# Design review: a minibinder against a DUF6894 protein

A small serine sits in the middle of this site, on a target helix that also carries an arginine and an aspartate, beside a hydrophobic stretch of β-sheet. The target is a DUF6894 domain-containing protein from Sphingomonadales. All structures and binding effects described here are computed, and none has been measured.

Target sequence: MPHFYFHFENQGVQVKDEHGLQLPDAEAAWYQAVRSARDLIRAERTIGCGWSGQWVQIEDEGGVPVDRIPLEEIARYAGGV

Starting binder, 71 residues: QSEEEVRREVFKKFVVALLKAKLLNVARRRGLSEELVEEVVRELARIIAELDSPDEIAEEFRRVSEEFLGN

In silico complex, binder last:
Amino acid sequence: MPHFYFHFENQGVQVKDEHGLQLPDAEAAWYQAVRSARDLIRAERTIGCGWSGQWVQIEDEGGVPVDRIPLEEIARYAGGV
Amino acid sequence: QSEEEVRREVFKKFVVALLKAKLLNVARRRGLSEELVEEVVRELARIIAELDSPDEIAEEFRRVSEEFLGN
């Protein structure tokens, strides 16, 4: 099963995912990243920050970009105002 | 490995990464060492590794964040 890496960017600081996760394909990686991003957004009050300038970049094990998920857009379309 | 377990593992990755990014931003402004940032990030990762509840995981993030960021 291939590895996918979920790199996080917050206000210009990138945090690399060093371990990744085994998932069947890029669609599964995208799906799980979106679901987990929604969980993060639901916990916004506890976490204590908004989502402007925050992104998830999904890469395969060759470092090839699969997708880039802006958290602010997820929050907007999830009905978070 | 169920889809819900994967969802939780990715969520933990995001929470740990968010803390690290916030601490690195503070480290540049307030002179905190990057070695200290790594230690704090590893502590959060260790604490939440056994948690399954997003609410509990978010609470541990808040507790660690307040301790080191002062809010």
């Amino acid at each position: 099963m291939p590895h996918f890496y979920f790199h996080f960017e917050n206000q210009g600081v990138q945090v690399k995912d060093e371990h990744g996760l085994q998932l069947p394909d890029a669609e599964a990686a995208w799906y799980q990243a979106v679901r987990s991003a929604r969980d993060l957004i639901r916990a916004e009050r506890t976490i204590g920050c908004g989502w402007s300038g925050q992104w998830v970049q999904i890469e395969d094990e060759g470092g090839v970009p699969v997708d880039r998920i802006p958290l602010e857009e997820i929050a907007r379309y999830a009905g978070g105002v | 490995q169920s889809e819900e377990e994967v969802r939780r593992e990715v969520f933990k990755k995001f929470v740990v990464a968010l803390l690290k990014a916030k601490l690195l931003n503070v480290a540049r402004r307030r002179g905190l060492s990057e070695e200290l940032v790594e230690e704090v990030v590893r502590e959060l990762a260790r604490i939440i590794a056994e948690l399954d509840s997003p609410d509990e995981i978010a609470e541990e993030f808040r507790r660690v964040s307040e301790e080191f960021l002062g809010n």

The binder lays helix 1 along the site, with helix 3 at the edge. Each round modifies the working design, meaning the best one so far. Substitutions are always in the binder.

## 1. Glu4Gln/Phe11Ser/Lys22Thr/Arg62Lys

Binder Glu4 pairs with target Arg35, Phe11 covers target Asp39 and Leu40, Lys22 grazes target Asn10, and Arg62 rests on target Thr46. Following these substitutions, the binder is predicted to bind far less tightly.

Gln4 loses the salt bridge and Ser11 keeps only a hydrogen bond to target Ser36. New contacts from Thr22 and Lys62 apparently cannot replace the lost charge pair and aromatic packing.

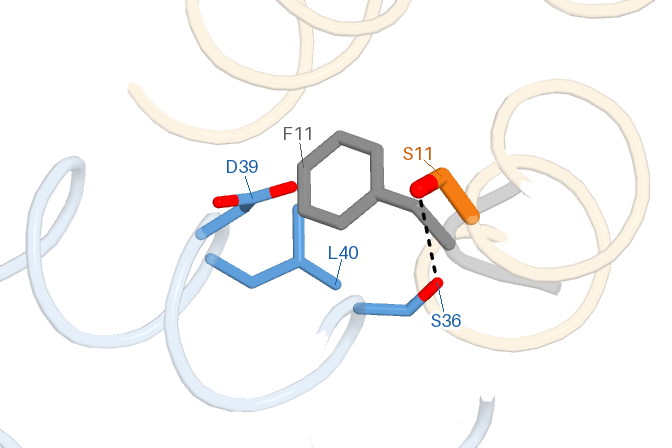
Phe11Ser beside target Ser36, Asp39 and Leu40, with the old side chain gray, the new one orange and target residues blue. Throughout, dashed lines are the polar contacts of just the one model drawn; the text follows the consensus of the predictions, so the two can differ.

## 2. Phe14Met/Glu59Leu

Binder Phe14 sits among target Ala33, Ser36, Ala37 and Val56, and Glu59 touches target Thr46. Swapped into the working design, the pair leaves predicted binding about the same and is not kept.

Both new side chains keep those partners. Flexible, hydrophobic methionine seems able to stand in for the ring.

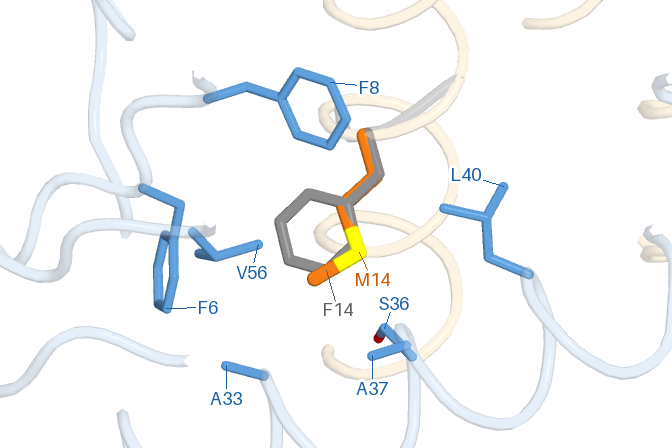
Phe14Met among target Ala33, Ser36, Ala37 and Val56.

## 3. Arg7Leu/Ala17Tyr

Binder Arg7 lies along target Arg35 and forms a salt bridge with target Asp39, while Ala17 faces target Phe8 and Val15. With these substitutions in place, the modelled binder engages the target far worse.

Tyr17 adds a hydrogen bond to target Asp17, but Leu7 cannot pair with Asp39, and binder Glu4 also loses its salt bridge. The lost charge pairs are a likely cause.

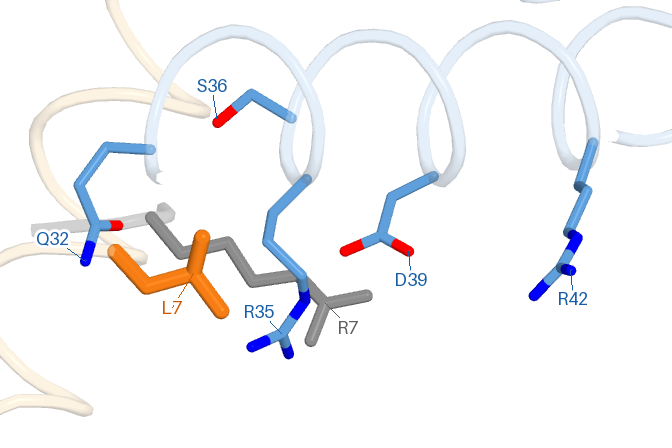
Arg7Leu near target Gln32, Arg35 and Asp39.

## 4. Arg7Val/Val15Lys/Ala17Ile/Ala58Val

Arg7 and Ala17 change again, along with binder Val15, which skims target Leu40, and Ala58, which meets target Thr46. In terms of predicted binding, this set makes the binder far inferior to the working design.

No reliable binding arrangement emerges. Removing the arginine while placing a charge near hydrophobic Leu40 may contribute, but there are no contacts to check.

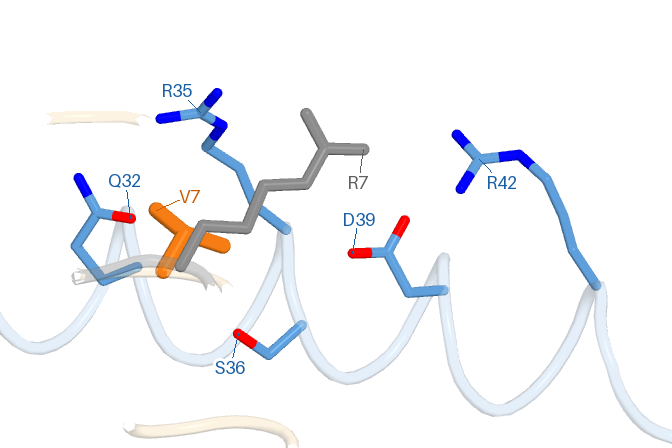
Arg7Val, laid onto the earlier design's pose, near target Arg35, Ser36 and Asp39.

## 5. Lys13Pro/Leu24Phe

Binder Lys13 pairs with target Asp17 and hydrogen-bonds to the backbone of target Gly20, while Leu24 touches target Val13. Predicted binding goes down sharply with this pair.

The binder cannot be placed with confidence. Proline lacks the amide hydrogen that a helix needs, so it plausibly distorts helix 1 in the middle of the interface.

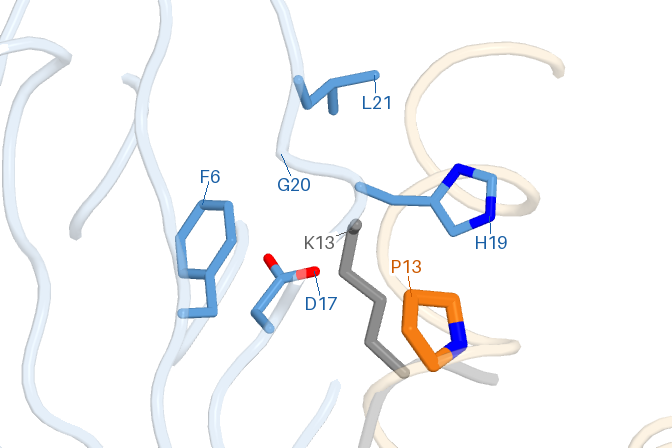
Lys13Pro near target Phe6, Asp17 and Gly20.

## 6. Lys20Leu/Phe61Trp

Binder Lys20 leans on target Val15, and Phe61 on target Ile47. Following these substitutions, the binder is expected to bind less tightly.

Leu20 keeps its partner and Trp61 adds target Glu44, but binder Ala58 leaves target Thr46. The larger ring may displace helix 3, though the contacts do not settle this.

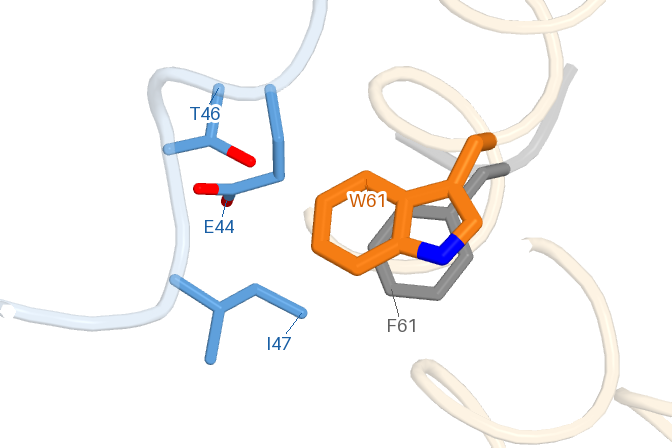
Phe61Trp beside target Glu44, Thr46 and Ile47.

## 7. Val6Met/Val10Trp

Binder Val6 touches target Leu23 and Gln32, and Val10 sits between target Phe6 and Ser36. Swapped into the working design, the pair greatly impairs predicted binding.

Trp10 reaches as far as target Asp17 and Gly20, but the binder shifts, Met6 hardly makes contact, and both salt bridges to target Arg35 break. Tryptophan appears too large to fit without moving the helix.

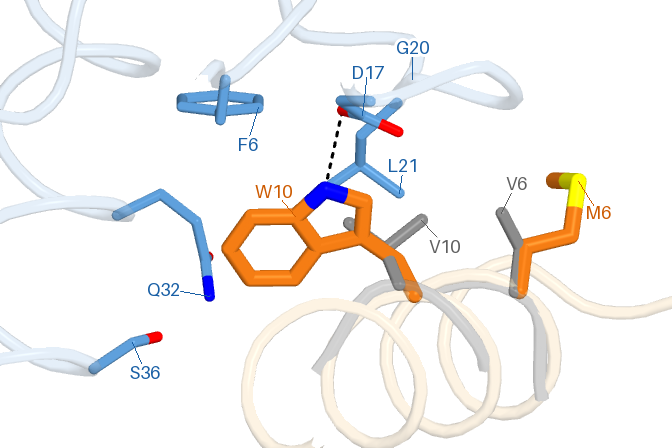
Val10Trp and Val6Met near target Phe6, Leu21 and Gln32, with the old binder laid onto the new pose.

## 8. Val10Tyr/Ala21Gln

Val10 changes again, together with binder Ala21, which lies against target Asn10 and Val13. With these substitutions in place, predicted engagement is far worse than for the working design.

The modelled complex is too uncertain to read. Crowding by an aromatic ring at position 10 would agree with round 7, although Gln21 may share the blame.

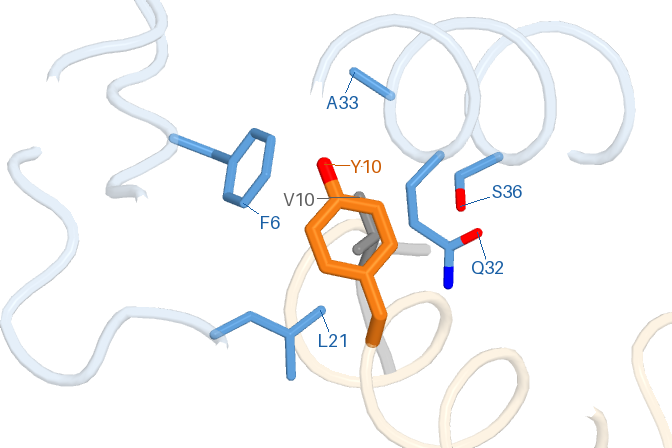
Val10Tyr near target Phe6, Leu21, Gln32 and Ser36.

## 9. Asn25Phe/Ala58Leu

Binder Asn25 only brushes target Asn10, Gln11 and Val13, and Ala58 meets target Thr46. For binding the target, the pair is predicted to make the binder inferior.

Phe25 settles against Gln11 and Val13, Leu58 reaches target Leu40, Ala43 and Glu44, and binder Arg62 trades Thr46 for a salt bridge with Glu44. These contacts do not explain the decline.

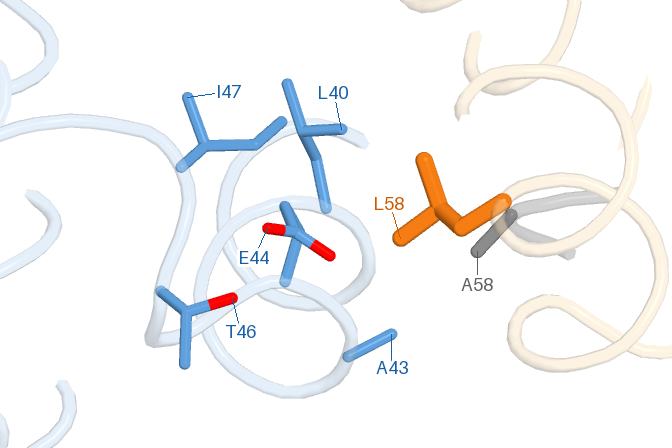
Ala58Leu beside target Leu40, Ala43, Glu44 and Thr46.

## 10. Glu3Arg/Arg7Met

Binder Glu3 pairs with target Arg35, and Arg7 with target Asp39. On this pair, the computed verdict is that binding goes far down.

Met7 still lies along Arg35, but the salt bridges from binder positions 3, 4 and 7 are gone. Arg3 also puts a positive charge near Arg35, so charge complementarity probably suffers twice.

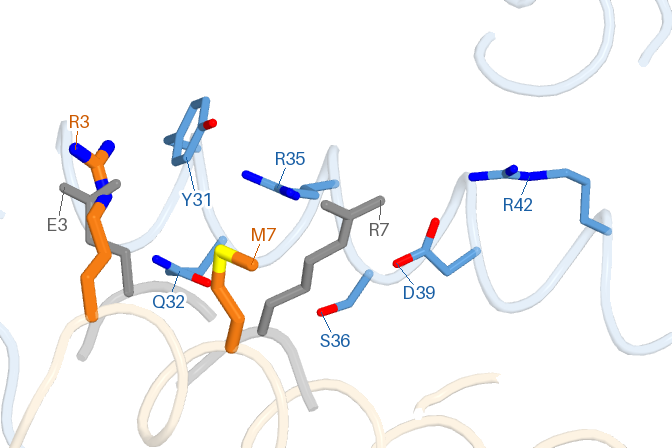
Arg7Met and Glu3Arg near target Gln32, Arg35 and Asp39.

## 11. Phe11Leu/Arg28Gln

Binder Phe11 covers target Asp39 and Leu40, while Arg28 scarcely reaches target Val13. Following these substitutions, the binder is predicted to bind less tightly.

Leu11 keeps Leu40 but no longer covers Asp39, and Gln28 has no stable partner. Taken with round 1, this suggests that a broad ring suits this face of the target helix.

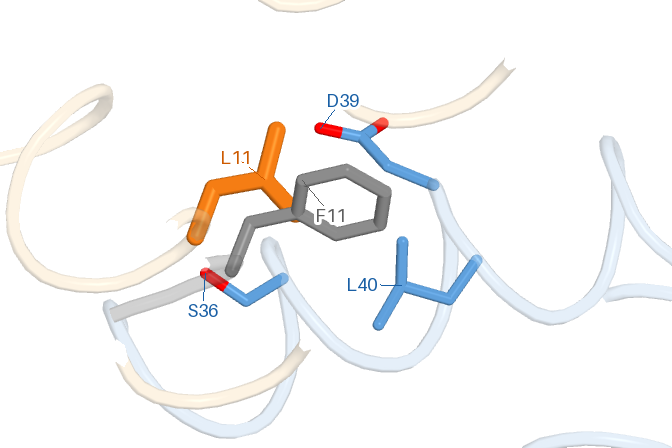
Phe11Leu beside target Ser36, Asp39 and Leu40.

## 12. Glu3Asp/Leu18Asn

Binder Glu3 pairs with target Arg35, and Leu18 contacts target Phe8 and Cys49. Swapped into the working design, the pair boosts predicted binding, and both substitutions are carried forward.

Asp3 keeps the salt bridge and adds a hydrogen bond to target Gln32. Asn18 lies against target Phe8 and Leu40, while binder Lys22 gains a salt bridge with target Glu44 and binder Ala58 meets target Ala43. The shorter side chains may let the binder seat differently, but neither can be credited alone.

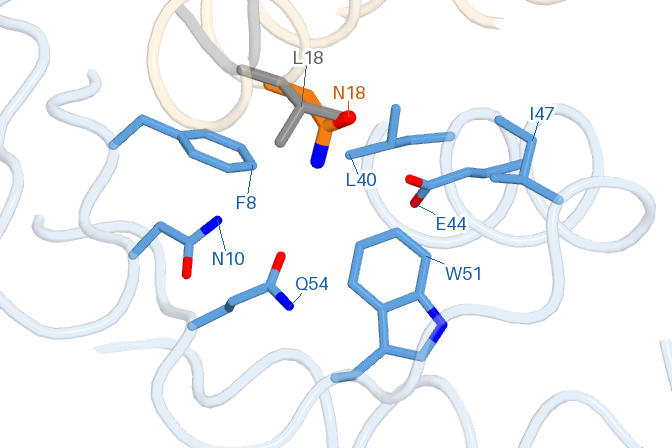
Leu18Asn among target Phe8, Asn10, Leu40 and Glu44.

## 13. Arg7Lys/Ala58Met

Binder Arg7 still pairs with target Asp39, and Ala58 now rests on target Ala43. With these substitutions in place, the target is predicted to be engaged less well.

Lys7 preserves the arginine's contacts. Met58 extends to target Glu44, while binder Phe61 loses target Leu40 and Ala43, hinting that bulk at position 58 disturbs its neighbors.

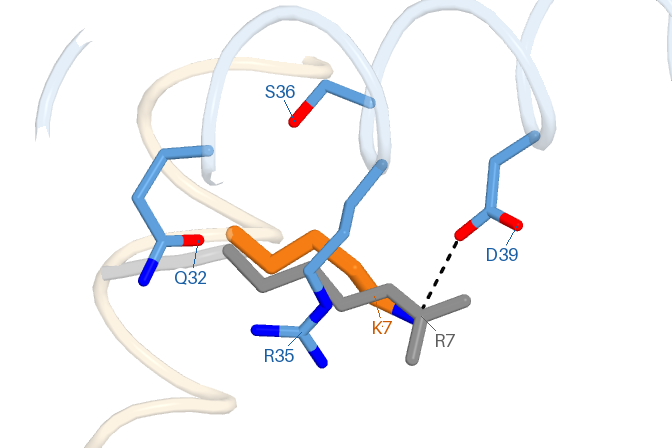
Arg7Lys near target Arg35, Ser36 and Asp39.

## 14. Arg7Lys/Phe61Ile

Arg7Lys returns with a change at binder Phe61, which spans target Leu40, Ala43 and Glu44. In terms of computed binding, the pair makes the binder far inferior.

Lys7 keeps its salt bridge but loses the backbone hydrogen bond to target Ser36. Ile61 retains only Glu44, and binder Arg62 lets go of Ala43. Both helices may be loosened, and a positive charge at position 7 does not prevent the loss.

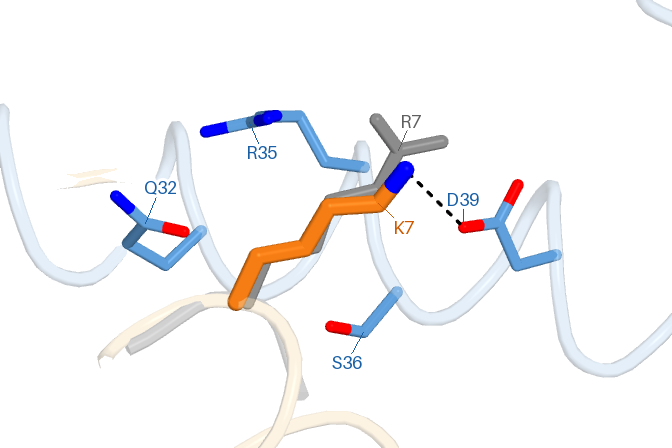
Arg7Lys with target Gln32, Arg35, Ser36 and Asp39.

## 15. Lys13Ser/Asn25Leu

Binder Lys13 holds target Asp17 and Gly20, while Asn25 brushes target Asn10 and Val13. With this pair, predicted binding roughly stays put, and the working design is unchanged.

Ser13 makes no lasting contact, whereas Leu25 settles against target Asn10, Gln11 and Val13. Either the lysine's salt bridge is worth little, or the new packing offsets its loss.

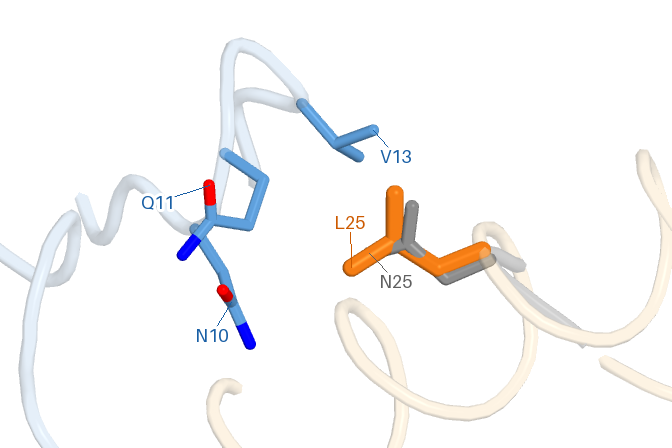
Asn25Leu beside target Asn10, Gln11 and Val13.

## 16. Val10Ile/Asn25Gln/Pro54Ile/Phe61Asp

Binder Val10 touches target Gln32 and Ser36, Asn25 grazes target Asn10, Pro54 has no stable partner, and Phe61 spans target Leu40, Ala43 and Glu44. Following these substitutions, the binder is predicted to bind more tightly, and all four are carried forward.

Ile10 adds target Phe6 and Leu21, plausibly filling spare room with its extra carbon. The longer Gln25 hydrogen-bonds to the backbone and side chain of target Asn10, which binder Asn18 now also bonds to. Ile54 reaches target Asp39. Asp61 sits near the like-charged Glu44, so it may be a cost that the others outweigh.

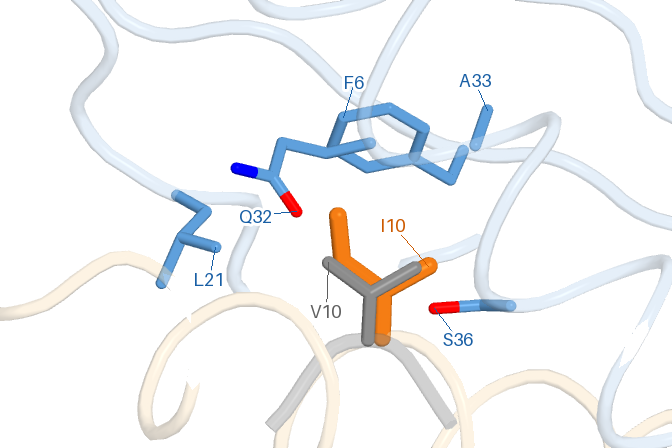
Val10Ile among target Phe6, Leu21, Gln32 and Ser36.

## 17. Arg7Tyr/Ala21Leu

Binder Arg7 pairs with target Asp39, and Ala21 lies against target Asn10 and Val13. Swapped into the working design, the pair impairs modelled binding.

Leu21 spreads further across the target sheet, and Tyr7 offers Asp39 a hydrogen bond in place of the salt bridge. That neutral bond may be a poorer match, or leucine may crowd the sheet.

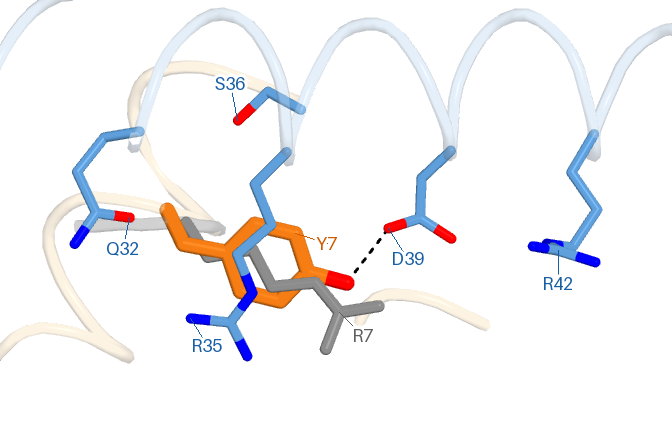
Arg7Tyr near target Arg35, Ser36 and Asp39.

## 18. Asn18Gln/Arg28Glu/Ile54Ala/Ser65Tyr

Binder Asn18 hydrogen-bonds to target Asn10 and Glu44, Ile54 touches target Asp39, and binder Arg28 and Ser65 make only glancing contact. With this set in place, the target is expected to be engaged less well.

Gln18 bonds to target Gln54 instead, binder Gln25 loses a hydrogen bond to Asn10, and the other new residues find no steady partner. Disruption of the polar network and lost packing at position 54 are both plausible causes.

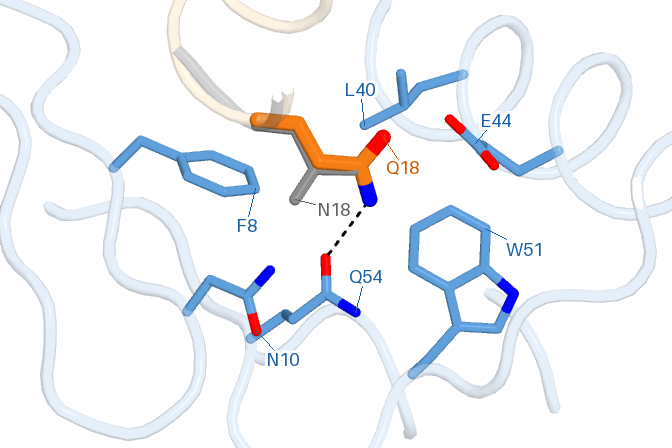
Asn18Gln among target Phe8, Asn10, Glu44 and Gln54.

## 19. Asp3Tyr/Ile10Gln/Lys20Met/Ile54Val

Binder Asp3 bonds to target Gln32, Ile10 nests among target Phe6, Leu21, Gln32 and Ser36, Lys20 leans on target Val15, and Ile54 touches target Asp39. For this set, predicted binding goes down steeply.

Met20 keeps its partner, but Gln10 retains only Leu21, Tyr3 and Val54 lose theirs, and binder Glu4 parts from target Arg35. A polar amide in a largely hydrophobic pocket and the missing acid probably loosen the start of helix 1.

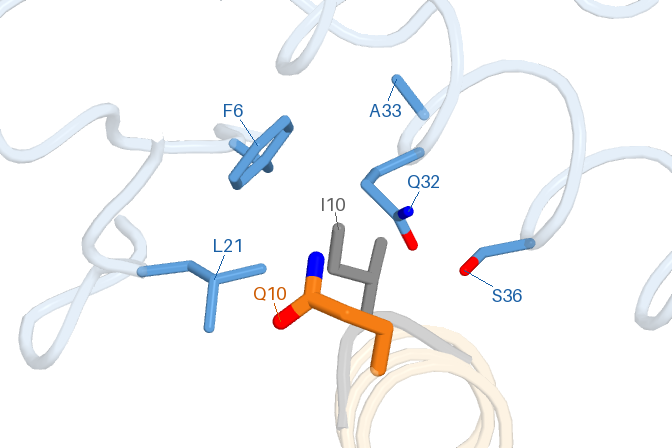
Ile10Gln among target Phe6, Leu21, Gln32 and Ser36.

## The final design and what the target wants

The best design is the one from round 16. It carries Glu3Asp/Val10Ile/Leu18Asn/Asn25Gln/Pro54Ile/Phe61Asp, has a confidently modelled interface, and is predicted to bind far better than the start.

Final sequence: QSDEEVRREIFKKFVVANLKAKLLQVARRRGLSEELVEEVVRELARIIAELDSIDEIAEEDRRVSEEFLGN

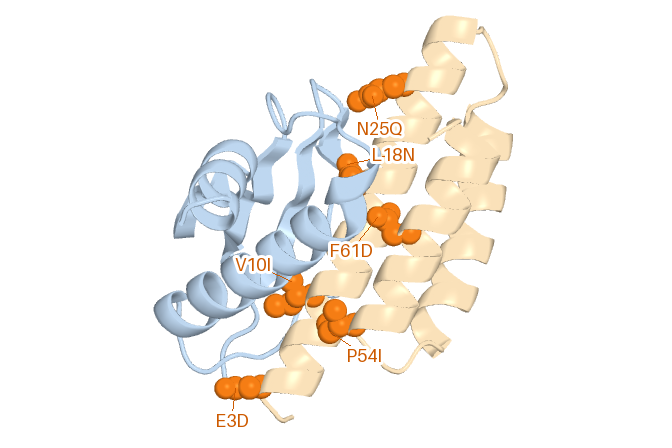
The final complex, with the target pale blue, the binder pale orange and side chains that differ from the start as orange spheres.

No substitution is tested alone, so each preference is an inference. The predictions favor a hydrophobic core on binder helix 1: a medium, branched residue such as isoleucine at position 10, phenylalanine at 11 over target Asp39 and Leu40, and phenylalanine or methionine at 14 against target Ala33, Ala37 and Val56.

On either side of that core, they favor matched polar groups. At one end, acids at binder positions 3 and 4 face target Gln32 and Arg35, and arginine at 7 pairs with target Asp39. At the other, binder Asn18, Lys22 and Gln25 engage target Asn10 and Glu44. Helix 3 gives support through Ile54 and a small Ala58, while the best residue at 61 remains unclear.

The predictions argue against aromatic or polar residues at binder position 10, smaller ones at 11, proline within helix 1, and extra bulk at the alanines in positions 17, 21 and 58. They also favor leaving binder Arg7 alone, since every variant that replaces it, even with lysine, is predicted to bind less well.